The target is a DUF2147 domain-containing protein from Pseudomonadota.

Target sequence: MRFYCLALLAALPAAAHAAEPITGQWVTKEAKAIVTIAPCGGGLLCGKVTKALKPFTEGNGLDIRNPDPALRTRPIVGLTILSGFKDTGRDWRGRIYNPEEGRDYRSILRRLPDGSLEVKGCWGIFCQTQNWKAVR

Starting nanobody sequence: EVQLVESGGGLVQPGGSLTLSCAASGSISSFYYLAWYRQAPGKKRELVAEIRRDGSTLYMDSVKGRFTISRDNAKNSVYLQMNSLRAEDTAVYYCAAPGGNIFPFGSRHWGQGTLVTVSS

Folding the sequences together gives this model.
Amino acid sequence: MRFYCLALLAALPAAAHAAEPITGQWVTKEAKAIVTIAPCGGGLLCGKVTKALKPFTEGNGLDIRNPDPALRTRPIVGLTILSGFKDTGRDWRGRIYNPEEGRDYRSILRRLPDGSLEVKGCWGIFCQTQNWKAVR
Amino acid sequence: EVQLVESGGGLVQPGGSLTLSCAASGSISSFYYLAWYRQAPGKKRELVAEIRRDGSTLYMDSVKGRFTISRDNAKNSVYLQMNSLRAEDTAVYYCAAPGGNIFPFGSRHWGQGTLVTVSS
């Protein structure tokens, strides 16, 4: 007697368009810090500074320029600088915080084909772009 | 690119006063902060005082009550009034402004510095 196992190929429903995953660890431009992107509730992604690769001497390593005085004693290591990123199907959209200026900006994150992270920040119609490398 | 030029440094005795000035090549009214840093020989550059666009100020603990930062947007200038000067205030003083970089861990605008020497 031979038992034949029939492999049922379940037809998966066509997935809605989803942006390329951006979770993981990223090295900022000029290798100054590692930012870790992870879920932060509500289907959103956030990015924290998880390691200083070079010293944060401006502001003595603290978030001293934050507009909220109660937050100015926060260390930059452990600080969320990418907040509220929502999957739009093409990219991720949220805000980027620059602690050296105490300002946040509208931001767009996209995984590039080479595996790097395209980081766009915008003030009104003016945008700047950086590429961050994945930690291997 | 904005240029920053410091002036008003010099030799002063302990307990004396100096006013440092920083002239910008363009409007400072849009800058979110303007700051004074100092660097003593053999030490890292450190934040001394900062003034924000909303007029709030920050001082390092050792200068509180002795130094006052102010700005004059009409003159595109930032000032540091230094009173009750001590030998440990001897340093090159630098004016700093935001680099206009949206991204964290970028560069900023610096002046060339002005030397303050506190010595009898």

All structures and outcomes described here were computed, not measured.

## Arg108 to Trp

The first candidate changed Arg108 to Trp in the binder's CDR3 loop. The starting design had no reliable placement on the target, so the arginine's contacts were unknown. With the mutation introduced, predicted binding improved greatly, and this candidate became the parent, the base for further mutations.

Trp108 lay against target Glu58 and Glu100 and hydrogen-bonded to Glu100. Its broad ring and hydrogen-bond donor probably helped seat the loop.

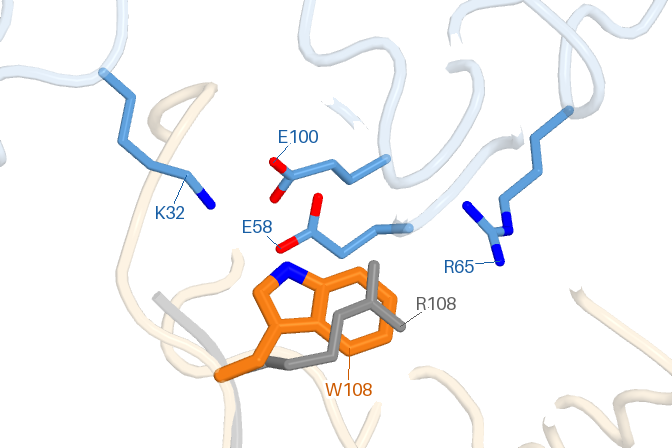
Arg108 to Trp, with the old binder overlaid on the new pose, the old side chain gray, the new one orange, and target Lys32, Glu58, Arg65 and Glu100 blue. Each close-up shows one of several predicted models, with close polar atoms joined by dashes; the description keeps to bonds found in a majority of the models.

## Ile102 to Thr, Trp108 to Tyr

Binder Ile102 rested against target Tyr105, Gly121, Cys122 and Gln128, while Trp108 met the target's glutamates. Edited at both positions, the binder was predicted to bind far less strongly, so the parent stayed.

No dependable pose emerged. Threonine may have been too small and polar for its patch, but either mutation could have been responsible.

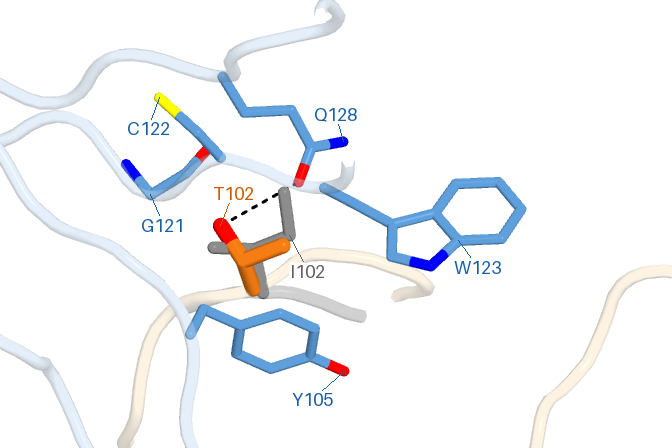
Ile102 to Thr, beside target Tyr105, Gly121, Cys122, Trp123 and Gln128.

## Glu50 to Gln, Leu58 to Val

In the binder's CDR2, Glu50 formed a salt bridge with target Arg65, and Leu58 grazed target Ile64. With both mutations made, predicted binding went down sharply.

Gln50 hydrogen-bonded to Arg65 but lacked the opposing charge, and Val58 made no lasting contact. Binder Arg52 also lost its hydrogen bond to the backbone of target Glu101. The missing salt bridge was a likely cause, though it was not tested alone.

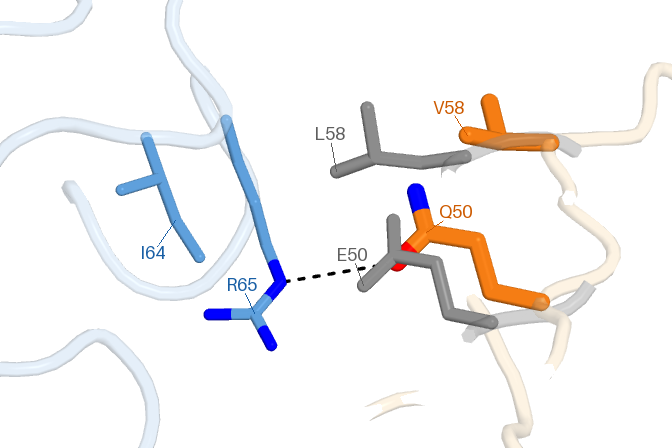
Glu50 to Gln and Leu58 to Val, with target Ile64 and Arg65.

## Ser107 to Gly

Ser107, in the binder's CDR3, hydrogen-bonded to target Glu30. Relative to the parent, glycine here made the nanobody a far poorer predicted binder.

Gly107 only brushed Glu30. Removing the hydroxyl cost the hydrogen bond, and glycine's flexibility may also have loosened the loop.

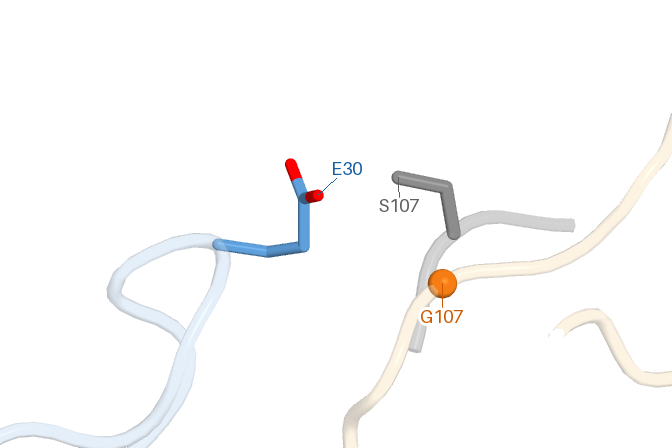
Ser107 to Gly, next to target Glu30.

## Tyr33 to Ile, Trp108 to Tyr

Tyr33, in the binder's CDR1, leaned on target Arg65 and Glu100, hydrogen-bonding to the former and to the latter's backbone. Binder Trp108 covered target Glu58 and Glu100. By the model's reckoning, the double mutant was a much weaker binder than the parent.

Ile33 touched target Arg65 and Glu101 without hydrogen bonds. Tyr108 kept tryptophan's packing partners but bonded to Arg65 instead of Glu100. Losing hydrogen bonds to Glu100 from both positions may have hurt.

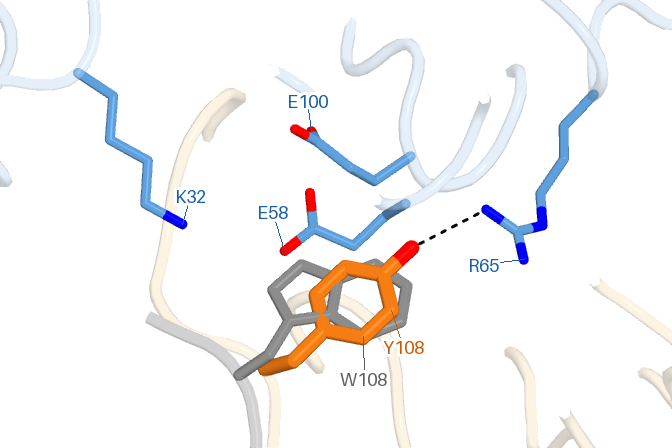
Trp108 to Tyr, among target Lys32, Glu58, Arg65 and Glu100.

## Phe103 to Tyr

Phe103, in the binder's CDR3, lay across the target's strands at Val119, Lys120, Gly121, Gln128, Thr129 and Gln130, its backbone hydrogen-bonded to target Asn98. With tyrosine introduced, predicted binding weakened.

Tyr103 added hydrogen bonds to the target backbone at Val119, Gly121, Gln128 and Thr129, but no longer packed against Lys120 or Gly121. Those bonds perhaps failed to repay the cost of stripping water from a hydroxyl and shifting the ring.

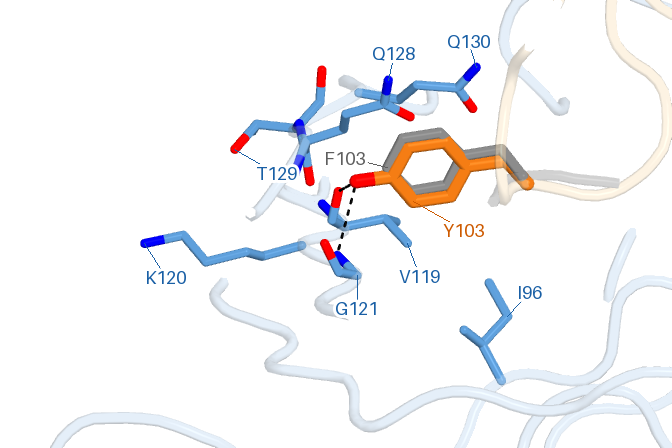
Phe103 to Tyr, with target Ile96, Val119 through Gly121, and Gln128 through Gln130.

## Arg52 to Asn, Phe103 to Met

Binder Arg52, in CDR2, hydrogen-bonded to the backbone of target Glu101 while sitting near the like-charged target Arg65. Binder Phe103 spanned the strands. Edited this way, the nanobody was expected to bind less strongly.

Asn52 relieved the charge conflict but made no stable contact. Met103 reached target Ile96 while losing Lys120, Gly121, Thr129 and the Asn98 bond, and binder Phe105 lost some packing too. The loop may have shifted, though the mutations' effects could not be separated.

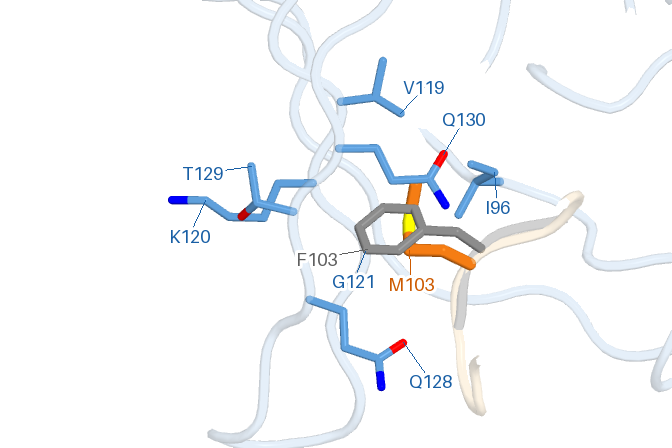
Phe103 to Met, near target Ile96, Val119, Gly121, Gln128 and Gln130.

## Glu50 to Leu, Phe103 to Trp

This candidate replaced both the binder's salt-bridge partner for target Arg65 and its ring on the strands. Predicted binding fell steeply.

The binder could no longer be placed with confidence, leaving no contacts to interpret. A lost charge and a bulkier ring were both plausible causes.

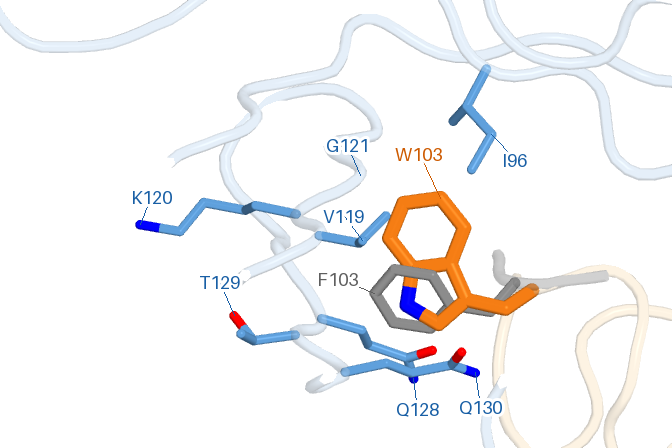
Phe103 to Trp, near target Ile96, Val119, Gly121, Gln128 and Gln130.

## Glu50 to Arg, Arg52 to Tyr

Binder Glu50 paired with target Arg65, and binder Arg52 bonded to the backbone of target Glu101. Compared with the parent, these mutations made a far poorer predicted binder.

Arg50 found target Glu100 and Glu101 but put a positive charge beside Arg65, while Tyr52 rested on target Arg103. Binder Tyr33 lost its hold on Arg65, and new contacts appeared elsewhere. Replacing attraction with repulsion probably helped displace the binder.

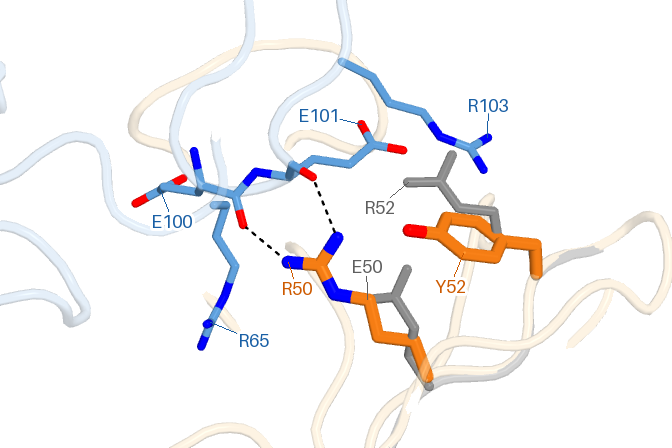
Glu50 to Arg and Arg52 to Tyr, with the old binder overlaid on the new pose, beside target Arg65, Glu100, Glu101 and Arg103.

## Trp108 to Lys

Binder Trp108 sat against target Glu58 and Glu100. The model judged the lysine variant a weaker binder than the parent.

Lys108 formed a salt bridge with Glu58, but gave up Glu100 and came close to the positive target Arg65. Binder Tyr33 and Tyr37 also lost hydrogen bonds. This mixed-charge patch seemed to suit a large neutral ring better than either lysine or the original arginine.

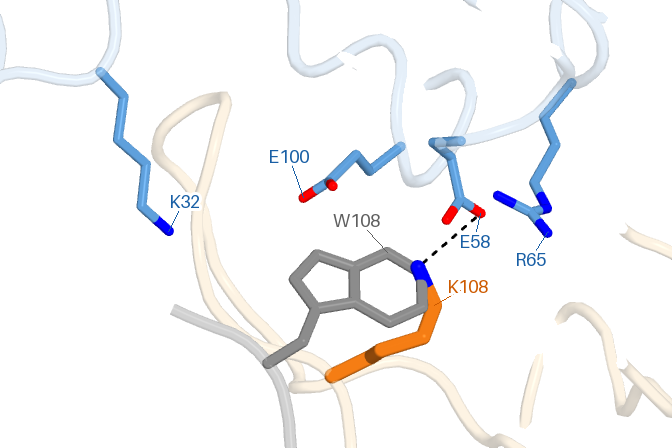
Trp108 to Lys, among target Lys32, Glu58, Arg65 and Glu100.

## Phe105 to Met

Phe105, in the binder's CDR3, nestled among target Lys32, Ala33, Val49, Phe56, Ile76 and Pro99, its backbone bonded to target Glu100. Once methionine was introduced, modelled binding weakened.

Met105 picked up target Thr28 but lost Val49, Ile76 and the backbone bond. A flexible chain probably filled this largely hydrophobic pocket less well than the ring.

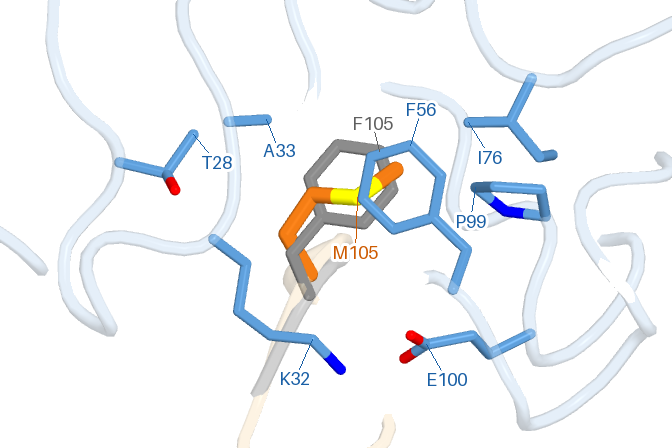
Phe105 to Met, with target Thr28, Lys32, Ala33, Phe56, Ile76, Pro99 and Glu100.

## Asn101 to Ser, Gly106 to Val

Both binder CDR3 residues made backbone hydrogen bonds, Asn101 to target Tyr105 and Gly106 to target Lys32. With both edited, the binder was predicted to bind more strongly, and it became the new parent.

Ser101 kept the backbone bond and added a hydrogen bond to target Gln128. Val106 lost its bond and touched the target only lightly, while binder Ser107 gained a backbone bond to target Glu30 and binder Phe103 reached target Ile96. Serine's new bond or a loop stiffened by valine could explain the gain; neither mutation was tested alone.

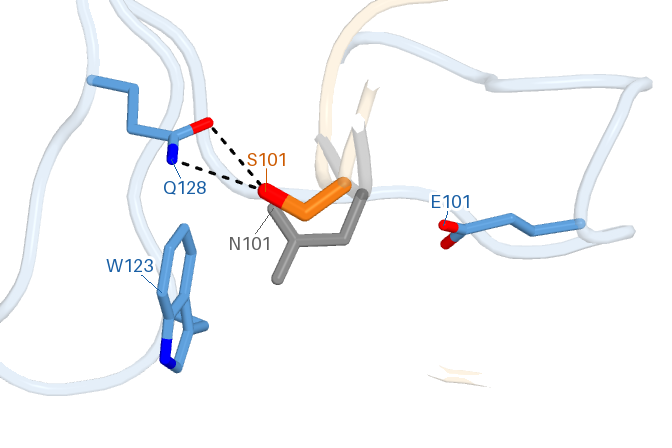
Asn101 to Ser, with target Glu101, Trp123 and Gln128.

## Tyr33 to Ile

In the new parent, binder Tyr33 pressed against target Arg65, Glu100 and Glu101 and hydrogen-bonded to the Glu100 backbone. With isoleucine there, predicted binding went up, and this candidate took over as parent.

Ile33 only skimmed those residues, so its own contacts did not explain the gain. Binder Pro104 regained a contact with target Ile96, hinting that CDR3 settled better. The earlier loss involving Ile33 may therefore have reflected the accompanying Tyr108 or the different parent.

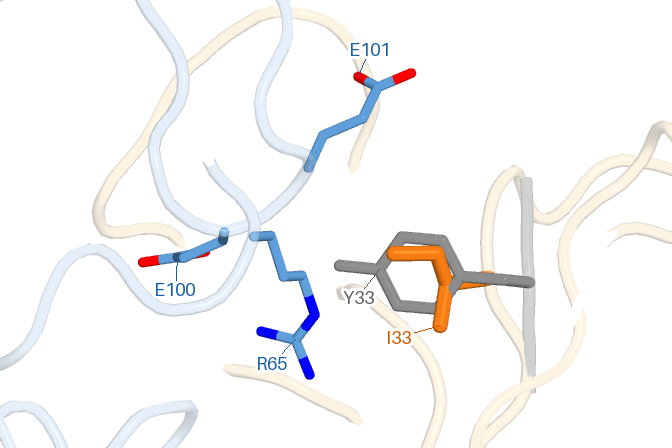
Tyr33 to Ile, beside target Arg65, Glu100 and Glu101.

## Phe103 to Tyr, Trp108 to Tyr

Binder Phe103 covered the target's strands, including Ile96. Binder Trp108 now lay against target Glu58 and Arg65 and bonded to Glu100. Relative to the parent, the two tyrosines made a poorer predicted binder.

Tyr103 again traded packing on target Lys120 and Gly121 for hydrogen bonds, and Tyr108 again bonded to Arg65 instead of Glu100. Binder Arg52, Ser101 and Ile102 lost hydrogen bonds, suggesting a worse fit beyond the mutated sites.

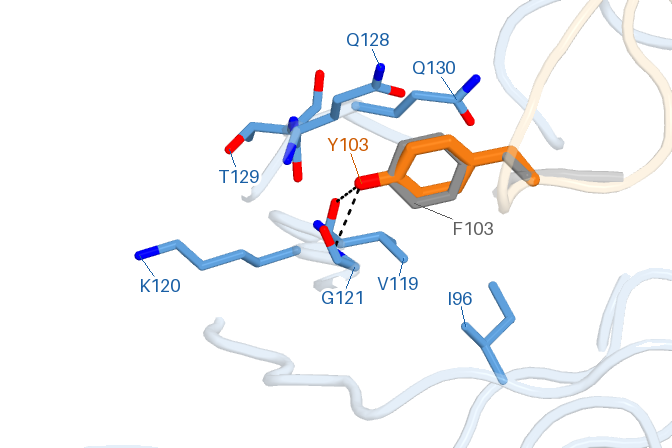
Phe103 to Tyr, against target Ile96, Val119 through Gly121, and Gln128 through Gln130.

## Phe103 to Trp

This candidate changed only binder Phe103, with its ring on the strands and its backbone bond to target Asn98. By the model's estimate, the tryptophan variant was a weaker binder than the parent.

Trp103 kept target Gln128 through Gln130 and hydrogen-bonded to the Val119 backbone, but lost the remaining packing and the Asn98 bond. It was probably too large to sit as phenylalanine had.

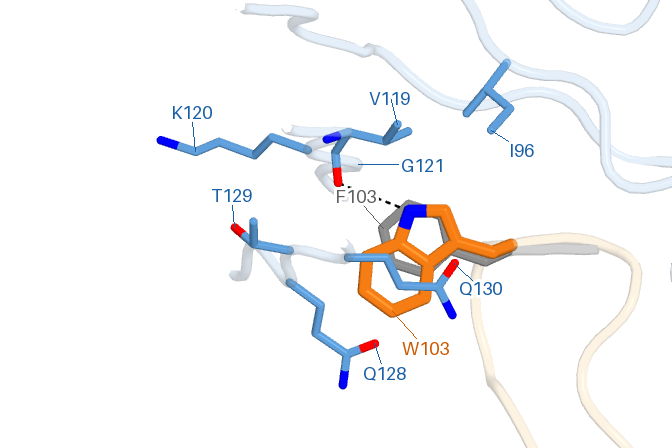
Phe103 to Trp, against target Ile96, Val119 through Gly121, and Gln128 through Gln130.

## What the target wants

The best design carried Tyr33 to Ile, Asn101 to Ser, Gly106 to Val and Arg108 to Trp. It had a confidently modelled interface and was predicted to bind far better than the start.

Final sequence: EVQLVESGGGLVQPGGSLTLSCAASGSISSFYILAWYRQAPGKKRELVAEIRRDGSTLYMDSVKGRFTISRDNAKNSVYLQMNSLRAEDTAVYYCAAPGGSIFPFVSWHWGQGTLVTVSS

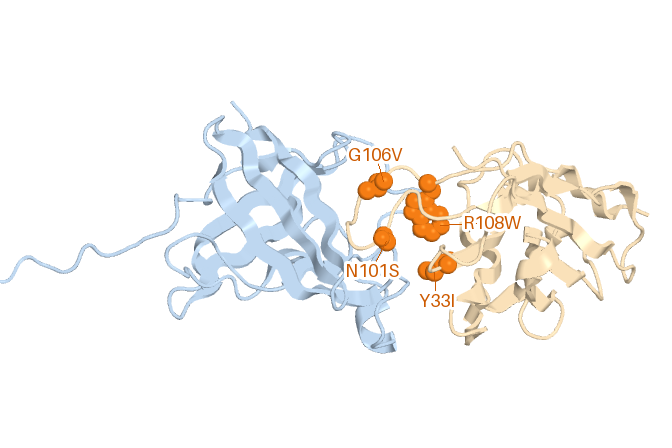
The final complex, with the target pale blue, the binder pale orange and the side chains that differ from the start as orange spheres.

The predictions favor an interface carried by the binder's CDR3: phenylalanine at 103 across the target's strands, flanked by Ile102 and Pro104, phenylalanine at 105 in the hydrophobic pocket, and tryptophan at 108 among target Glu58, Arg65 and Glu100. Around that core, they favor an acidic side chain at binder position 50 for target Arg65 and a serine at 107 for target Glu30. They also prefer binder Ser101 and Val106 as a pair, with Ile33 in that background.

In the binder, they argue against positive charge at 50 or 108, glycine at 107, methionine at 105, and tyrosine or tryptophan at 103. Tyrosine at 108 also fared poorly, though only ever tried alongside other mutations. At the aromatic positions, a new hydrogen bond or salt bridge did not appear to make up for lost packing.